Q: A leucine at the end of a helix sits in the middle of this site, ringed by hydrophobic binder side chains. The target is a bacterial DUF1810 domain-containing protein, and the design is an 86-residue minibinder.

Target sequence: MTSEDPHNLQRFLDAQNKKYVSALRELHNGKKLSHWIWYIFPQVAGLGHSSIAQEYAISSKEEASAYLSHEVLGSRLHECASALLPHKDKRVEDIMGFPDDLKLKSSMTLFARFC

Starting binder: MNVDLEKLSDEELRKFAQDYAKEQGLEGYLGIFNQLMDAPLAAASEDDSESQKKARSSMMLFFAKKFLAHISEEAKKKRAKEKLNN

Co-folded model of the target and the binder:
Amino acid sequence: MTSEDPHNLQRFLDAQNKKYVSALRELHNGKKLSHWIWYIFPQVAGLGHSSIAQEYAISSKEEASAYLSHEVLGSRLHECASALLPHKDKRVEDIMGFPDDLKLKSSMTLFARFC
Amino acid sequence: MNVDLEKLSDEELRKFAQDYAKEQGLEGYLGIFNQLMDAPLAAASEDDSESQKKARSSMMLFFAKKFLAHISEEAKKKRAKEKLNN
Repeated sequence: MTSEDPHNLQRFLDAQNKKYVSALRELHNGKKLSHWIWYIFPQVAGLGHSSIAQEYAISSKEEASAYLSHEVLGSRLHECASALLPHKDKRVEDIMGFPDDLKLKSSMTLFARFC
Repeated sequence: MNVDLEKLSDEELRKFAQDYAKEQGLEGYLGIFNQLMDAPLAAASEDDSESQKKARSSMMLFFAKKFLAHISEEAKKKRAKEKLNN
């Protein structure tokens, strides 16, 4: 188990198994309505204080690279972010709300920089 | 379109997509596109490894392709509507 999933990326798959479809639907519909930010748009460790923020924190560049290269998780990250693109006359904050708009941008920066 | 997006630099890609949307009169879609493209560009550093540069460019290319496909489809709808109204 550990040698096959050294970063425990399974925790993201487990969380997403229940929430991914609704998260993607909310993004396609143009308004985030439920709580899924930490495991749909993961953050670098140290930014959140809640147990859920700490559980889904990305703690190394190796973990970030493994996440983005993961067939399912990488695909889902790209799909969720791109679901924002068709919304005319909107900004990310109009869809995500504060502070989840900042968390989305911070997540994109994490994966663009540390992979 | 016939442009080879993979040959454009990160900045050229962003500019091309912006110009294409403006040419089609579809600037209303640029708000979110710019925010999604600006985040990885803002993360860029002269000290980045080649793999970091490739990951950033791959992410930007993915978003630009999705955006351009959507703009192209919206432009087709706009042209079809204009023909029916005339």

How do they fit together?

A: That leucine is the target's Leu85. The binder's second and third helices surround it and reach from the target's Pro86 to Arg91 loop across to its Ala112 and Arg113. All structures and outcomes here are computed rather than measured, with each change in binding reflecting how a structure prediction model rates the variant's interface. Each variant is made from, and compared with, the best design so far, called the baseline.

Q: The binder's Gly28, in helix 2, makes a backbone hydrogen bond to the target's Asp89. What does Gly28 to Gln do?

A: Predicted binding is unchanged. The glutamine keeps that bond and lies against the target's Lys88. A bond between backbones needs no particular side chain, which may explain the tolerance.

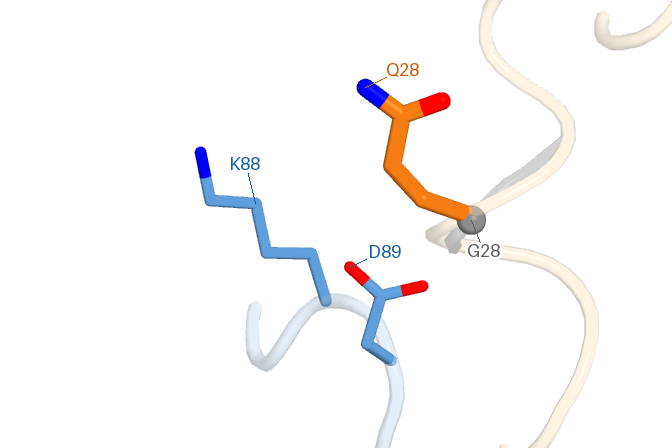
Gly28 to Gln, with the old side chain in gray, the new one in orange, and the target's Lys88 and Asp89 in blue. The close-ups each come from a single predicted structure, whose polar contacts are dashed; only those that persist from model to model count as bonds in the text.

Q: Further along helix 2, the backbone of Ala43 hydrogen-bonds to the target's Arg113. What about Ala43 to Met?

A: The variant is about as likely to bind, by the model. Methionine retains the bond and adds contact with the target's Thr109 and Arg113, to no evident benefit.

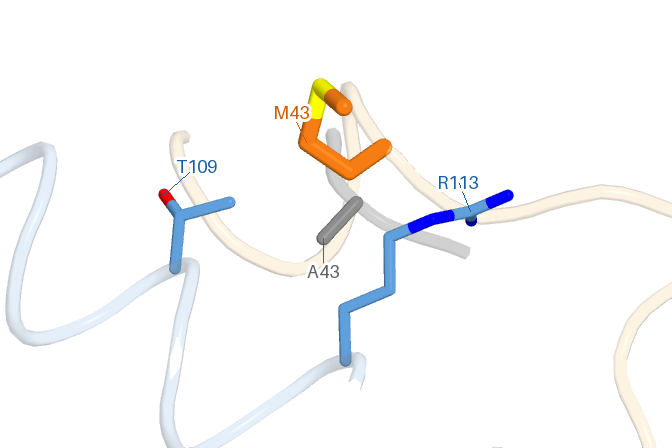
Ala43 to Met beside the target's Thr109 and Arg113.

Q: In helix 3, Met59 rests on the target's Phe111 and Ala112. How does Met59 to Ala fare?

A: It is a poorer predicted binder. Alanine reaches only Ala112, although the binder's Pro40 and Ala43 now meet the target's Ala112 and Thr109, respectively. A methyl group probably fills too little of this hydrophobic space.

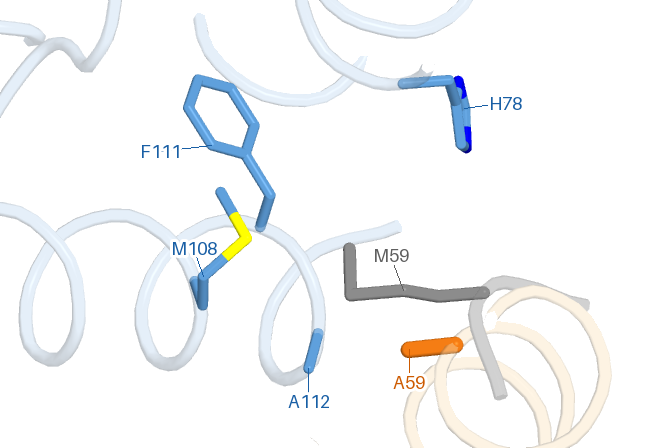
Met59 to Ala among the target's His78, Met108, Phe111 and Ala112.

Q: His70, in the same helix, leans on the target's Pro86. What happens with His70 to Phe?

A: There is no appreciable predicted change. Phenylalanine meets Pro86 too, suggesting that either flat ring can cover the proline. Elsewhere, the binder's Ile32 trades the target's Leu85 for Ile95.

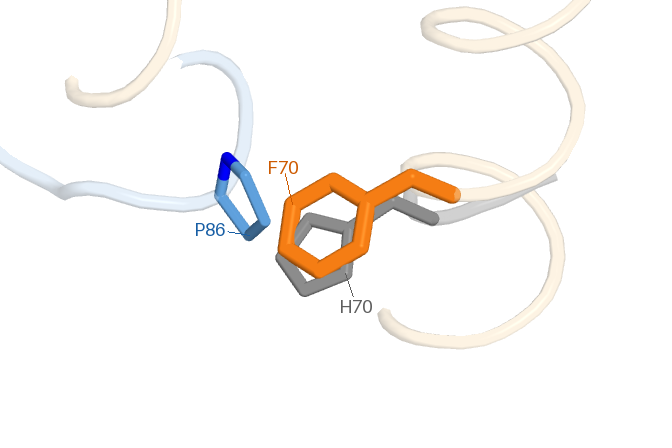
His70 to Phe next to the target's Pro86.

Q: Ser45, in a binder loop, only grazes the target's Arg113. What comes of Ser45 to Ile?

A: Predicted binding stays level. Both the isoleucine and the binder's Ala43 settle against Arg113, so covering more of that arginine seems to count for little.

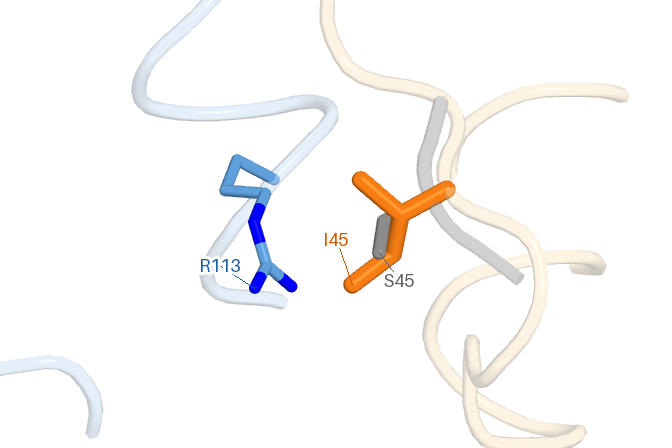
Ser45 to Ile near the target's Arg113.

Q: Tyr29, in helix 2, lies along the target's Pro86, His87 and Lys88. What does Tyr29 to Ser do?

A: It brings a large predicted loss. Serine merely brushes the target's Leu85 and Lys88, and the binder's Ile32 and Phe67 both lose their hold on Leu85. The broad aromatic ring probably covers the target's loop while supporting the hydrophobic cluster beside it, and serine is too small for either job.

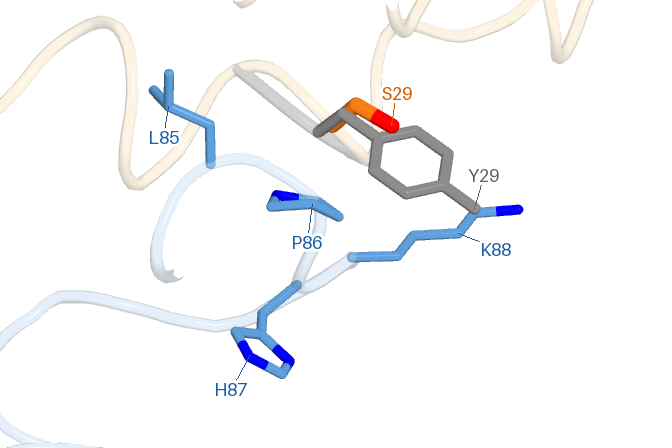
Tyr29 to Ser with the target's Leu85, Pro86, His87 and Lys88.

Q: Back at the binder's Ser45, with its faint touch on the target's Arg113, what about Ser45 to Asp?

A: By the model, binding is neither more nor less likely. Aspartate could in principle pair with arginine, but it remains at the fringe of Arg113 and forms no salt bridge.

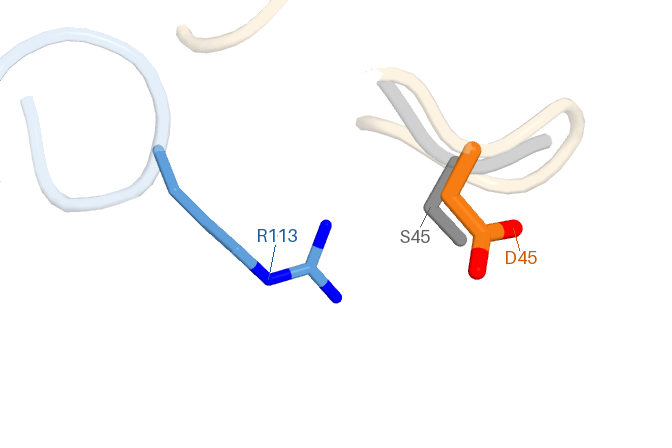
Ser45 to Asp near the target's Arg113.

Q: Lys66, in helix 3, sits against the target's Ser82. How does Lys66 to Leu turn out?

A: Predicted binding is reduced. Leucine keeps Ser82 and reaches the target's Leu85, but the binder's Ile32 and Phe67 come away from Leu85, and its Gln52 loses a hydrogen bond to the backbone of the target's Arg113. The new leucine may disturb a cluster that already fits well.

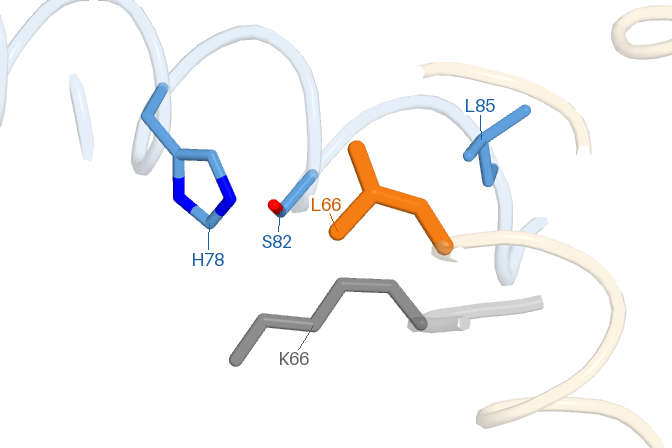
Lys66 to Leu with the target's His78, Ser82 and Leu85.

Q: Ser51, earlier in that helix, has only slight contact with the target's Cys115. And Ser51 to Gly?

A: That is an equally good predicted binder. Glycine stays just as marginal to Cys115, so the serine's hydroxyl appears to contribute little.

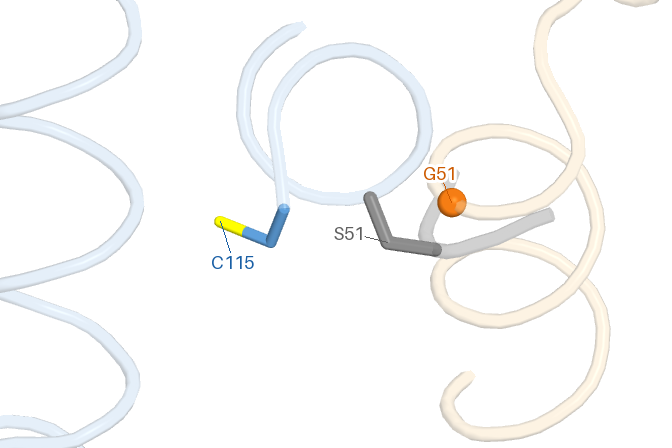
Ser51 to Gly near the target's Cys115.

Q: Returning to the binder's Met59, on the target's Phe111 and Ala112, what does Met59 to Leu give?

A: Neither a predicted gain nor a loss. Leucine leaves those residues for the target's His78, while the binder's Phe62 picks up the target's Ser82. Taken with the alanine result, this suggests that hydrophobic bulk matters more here than touching Phe111 in particular.

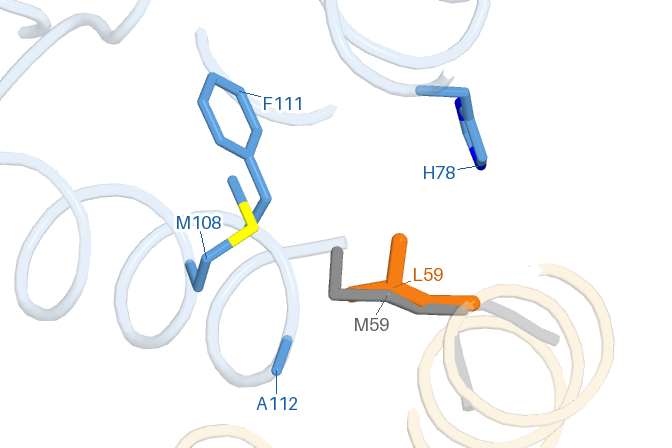
Met59 to Leu among the target's His78, Met108, Phe111 and Ala112.

Q: Phe33, in helix 2, presses on the target's Leu85. What about Phe33 to Leu?

A: Predicted binding holds steady, and the starting design is still the baseline. Leucine maintains the Leu85 contact, and the binder's Phe62 again reaches the target's Ser82. A nonpolar side chain seems sufficient here, even without a ring.

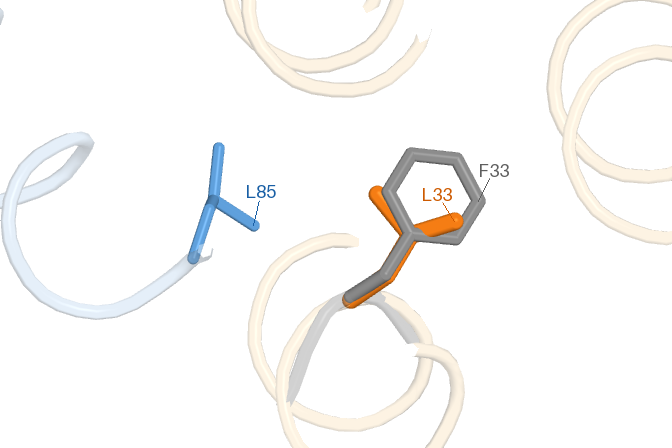
Phe33 to Leu beside the target's Leu85.

Q: Ala55, in helix 3, touches the target's Cys115. What happens with Ala55 to His?

A: The variant is a better predicted binder and becomes the baseline. Histidine only skims the target's Ala112 and Cys115. The binder's Ala43 gains packing with the target's Arg113, and its Met59 with the target's Met108, while its Gln52 loses the bond to Arg113's backbone. The larger residue may reseat this end of the interface, but the contacts do not clearly explain the gain.

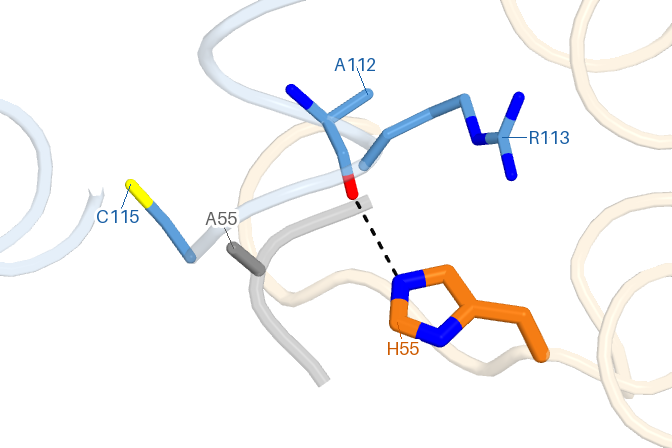
Ala55 to His, with the old binder laid onto the new pose, by the target's Ala112, Arg113 and Cys115.

Q: With His55 in place, Gln52 in helix 3 hardly reaches the target's Arg113. What does Gln52 to Glu do?

A: It leaves predicted binding where it is. Despite its negative charge, glutamate finds no lasting partner on the target, and the binder's Ala43 loses its backbone bond to Arg113. That bond appears dispensable.

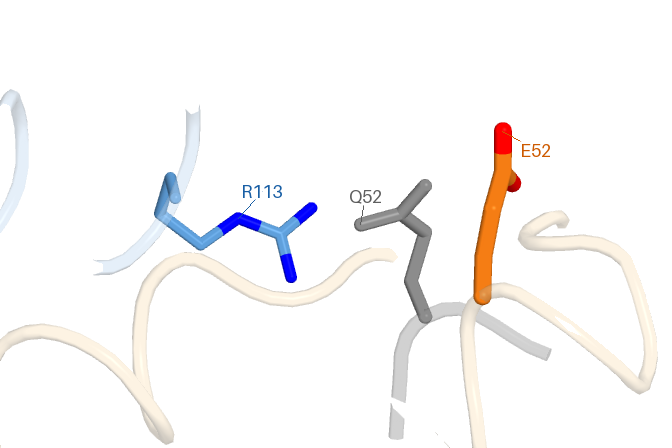
Gln52 to Glu with the target's Arg113.

Q: In the baseline, the binder's Ala43 both touches and hydrogen-bonds to the target's Arg113. How about Ala43 to Lys?

A: The model finds it about as likely to bind. Lysine gives up Arg113 and lies against the target's Thr109, another sign that this position is permissive.

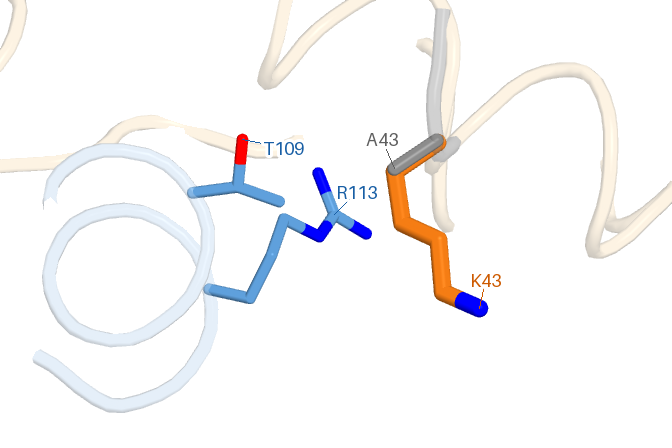
Ala43 to Lys beside the target's Thr109 and Arg113.

Q: Phe67, in helix 3, now makes only light contact with the target's Leu85. What comes of Phe67 to Met?

A: Predicted binding is sharply reduced. Methionine has no stable contact with the target, the binder shifts its pose, and its Met59 moves from the target's Met108 to His78. So light a contact hardly explains so large a loss. Perhaps the rigid ring braces the binder's helices in a way that flexible methionine cannot.

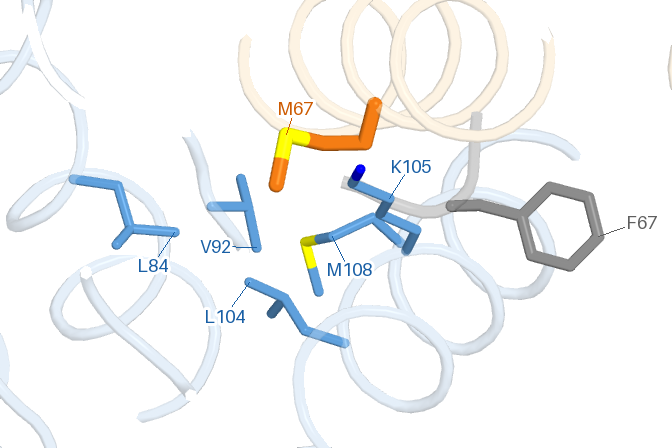
Phe67 to Met, with the old binder laid onto the new pose, and the target's Leu84, Val92, Leu104, Lys105 and Met108.

Q: Pro40, within helix 2, rests against the target's Ala112. How does Pro40 to Ile fare?

A: Predicted binding is improved, and the mutation joins His55 in the baseline. Isoleucine keeps the Ala112 contact. The binder's Phe63 extends to the target's His78 and Ser82, while its Met59 leaves the target's Met108. Proline cannot donate a helical backbone hydrogen bond, so replacing it may let the helix sit better while keeping a nonpolar face toward Ala112.

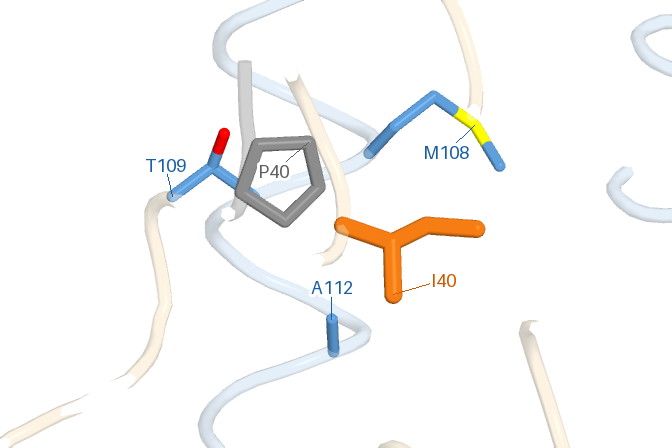
Pro40 to Ile with the target's Met108, Thr109 and Ala112.

Q: Phe63, in helix 3, now spans the target's His78, Ala81, Ser82 and Met108. What about Phe63 to Leu?

A: It is a comparable predicted binder, so the baseline keeps phenylalanine. Leucine holds only Ala81 and Ser82. The binder's Leu36 and Met59 gain the target's Leu84 and Phe111, respectively, and its Ile32 swaps the target's Leu85 for Ile95. These adjustments may compensate for the smaller side chain.

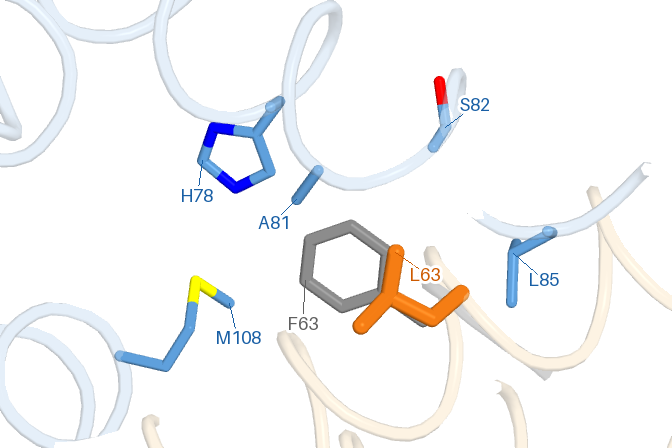
Phe63 to Leu among the target's His78, Ala81, Ser82, Leu85 and Met108.

Q: The binder's Ala43 now nestles against the target's Ala112 and Arg113. What does Ala43 to Gly do?

A: Predicted binding is essentially the same. Glycine only brushes those residues and the target's Thr109, while the binder's Met59 regains the target's Phe111. As with methionine and lysine, the side chain at this position seems to matter little.

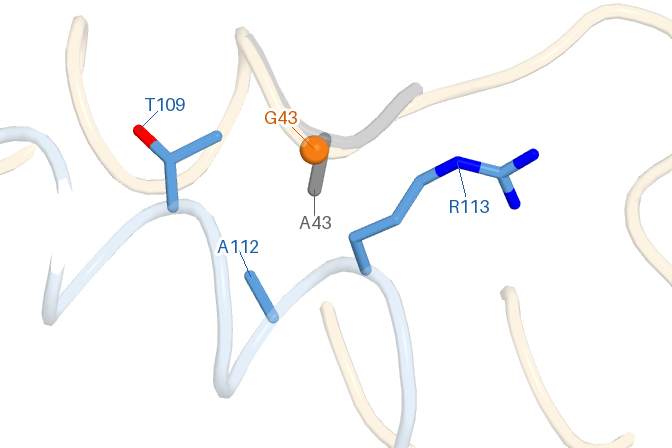
Ala43 to Gly beside the target's Thr109, Ala112 and Arg113.

Q: Which design is best overall?

A: The one carrying Ala55 to His and Pro40 to Ile, which is a far better predicted binder than the start and has a confidently modelled interface. In its predicted complex, His55 hydrogen-bonds to the backbone of the target's Phe111 and Phe114 and lies against Ala112 and Cys115. Those bonds are not seen when histidine is first introduced, so they are only a possible explanation of its benefit.

Final binder: MNVDLEKLSDEELRKFAQDYAKEQGLEGYLGIFNQLMDAILAAASEDDSESQKKHRSSMMLFFAKKFLAHISEEAKKKRAKEKLNN

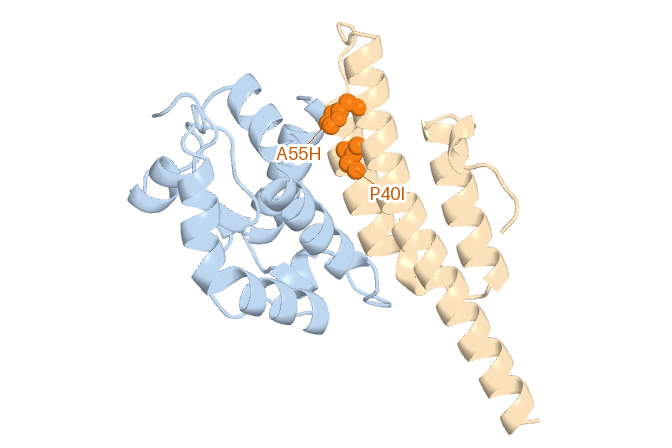
The whole final complex, with the target in pale blue, the binder in pale orange, and the binder's changed side chains, Ile40 and His55, as orange spheres.

Q: What does this target want from a binder?

A: The predictions favor a hydrophobic cluster around the target's Leu85, formed by the binder's Ile32, Phe33, Leu36 and Phe67, with Tyr29 covering the adjoining target loop. The rings of Tyr29 and Phe67 look most important, whereas leucine serves at binder positions 33 and 63. The binder's Gly28 and Gln35 supply hydrogen bonds to the target's Asp89, Val92 and Glu93, though no variant tests Gln35, Ile32 or Leu36.

Near the target's Ala112, the predictions favor histidine at binder position 55, isoleucine over proline at 40, and a sizeable nonpolar residue such as methionine or leucine at 59. They disfavor shrinking Tyr29 to serine or Met59 to alanine, replacing Phe67 with methionine, and putting leucine in place of Lys66. Adding bulk or negative charge around the target's Arg113, from binder positions 43, 45 or 52, brings no predicted gain.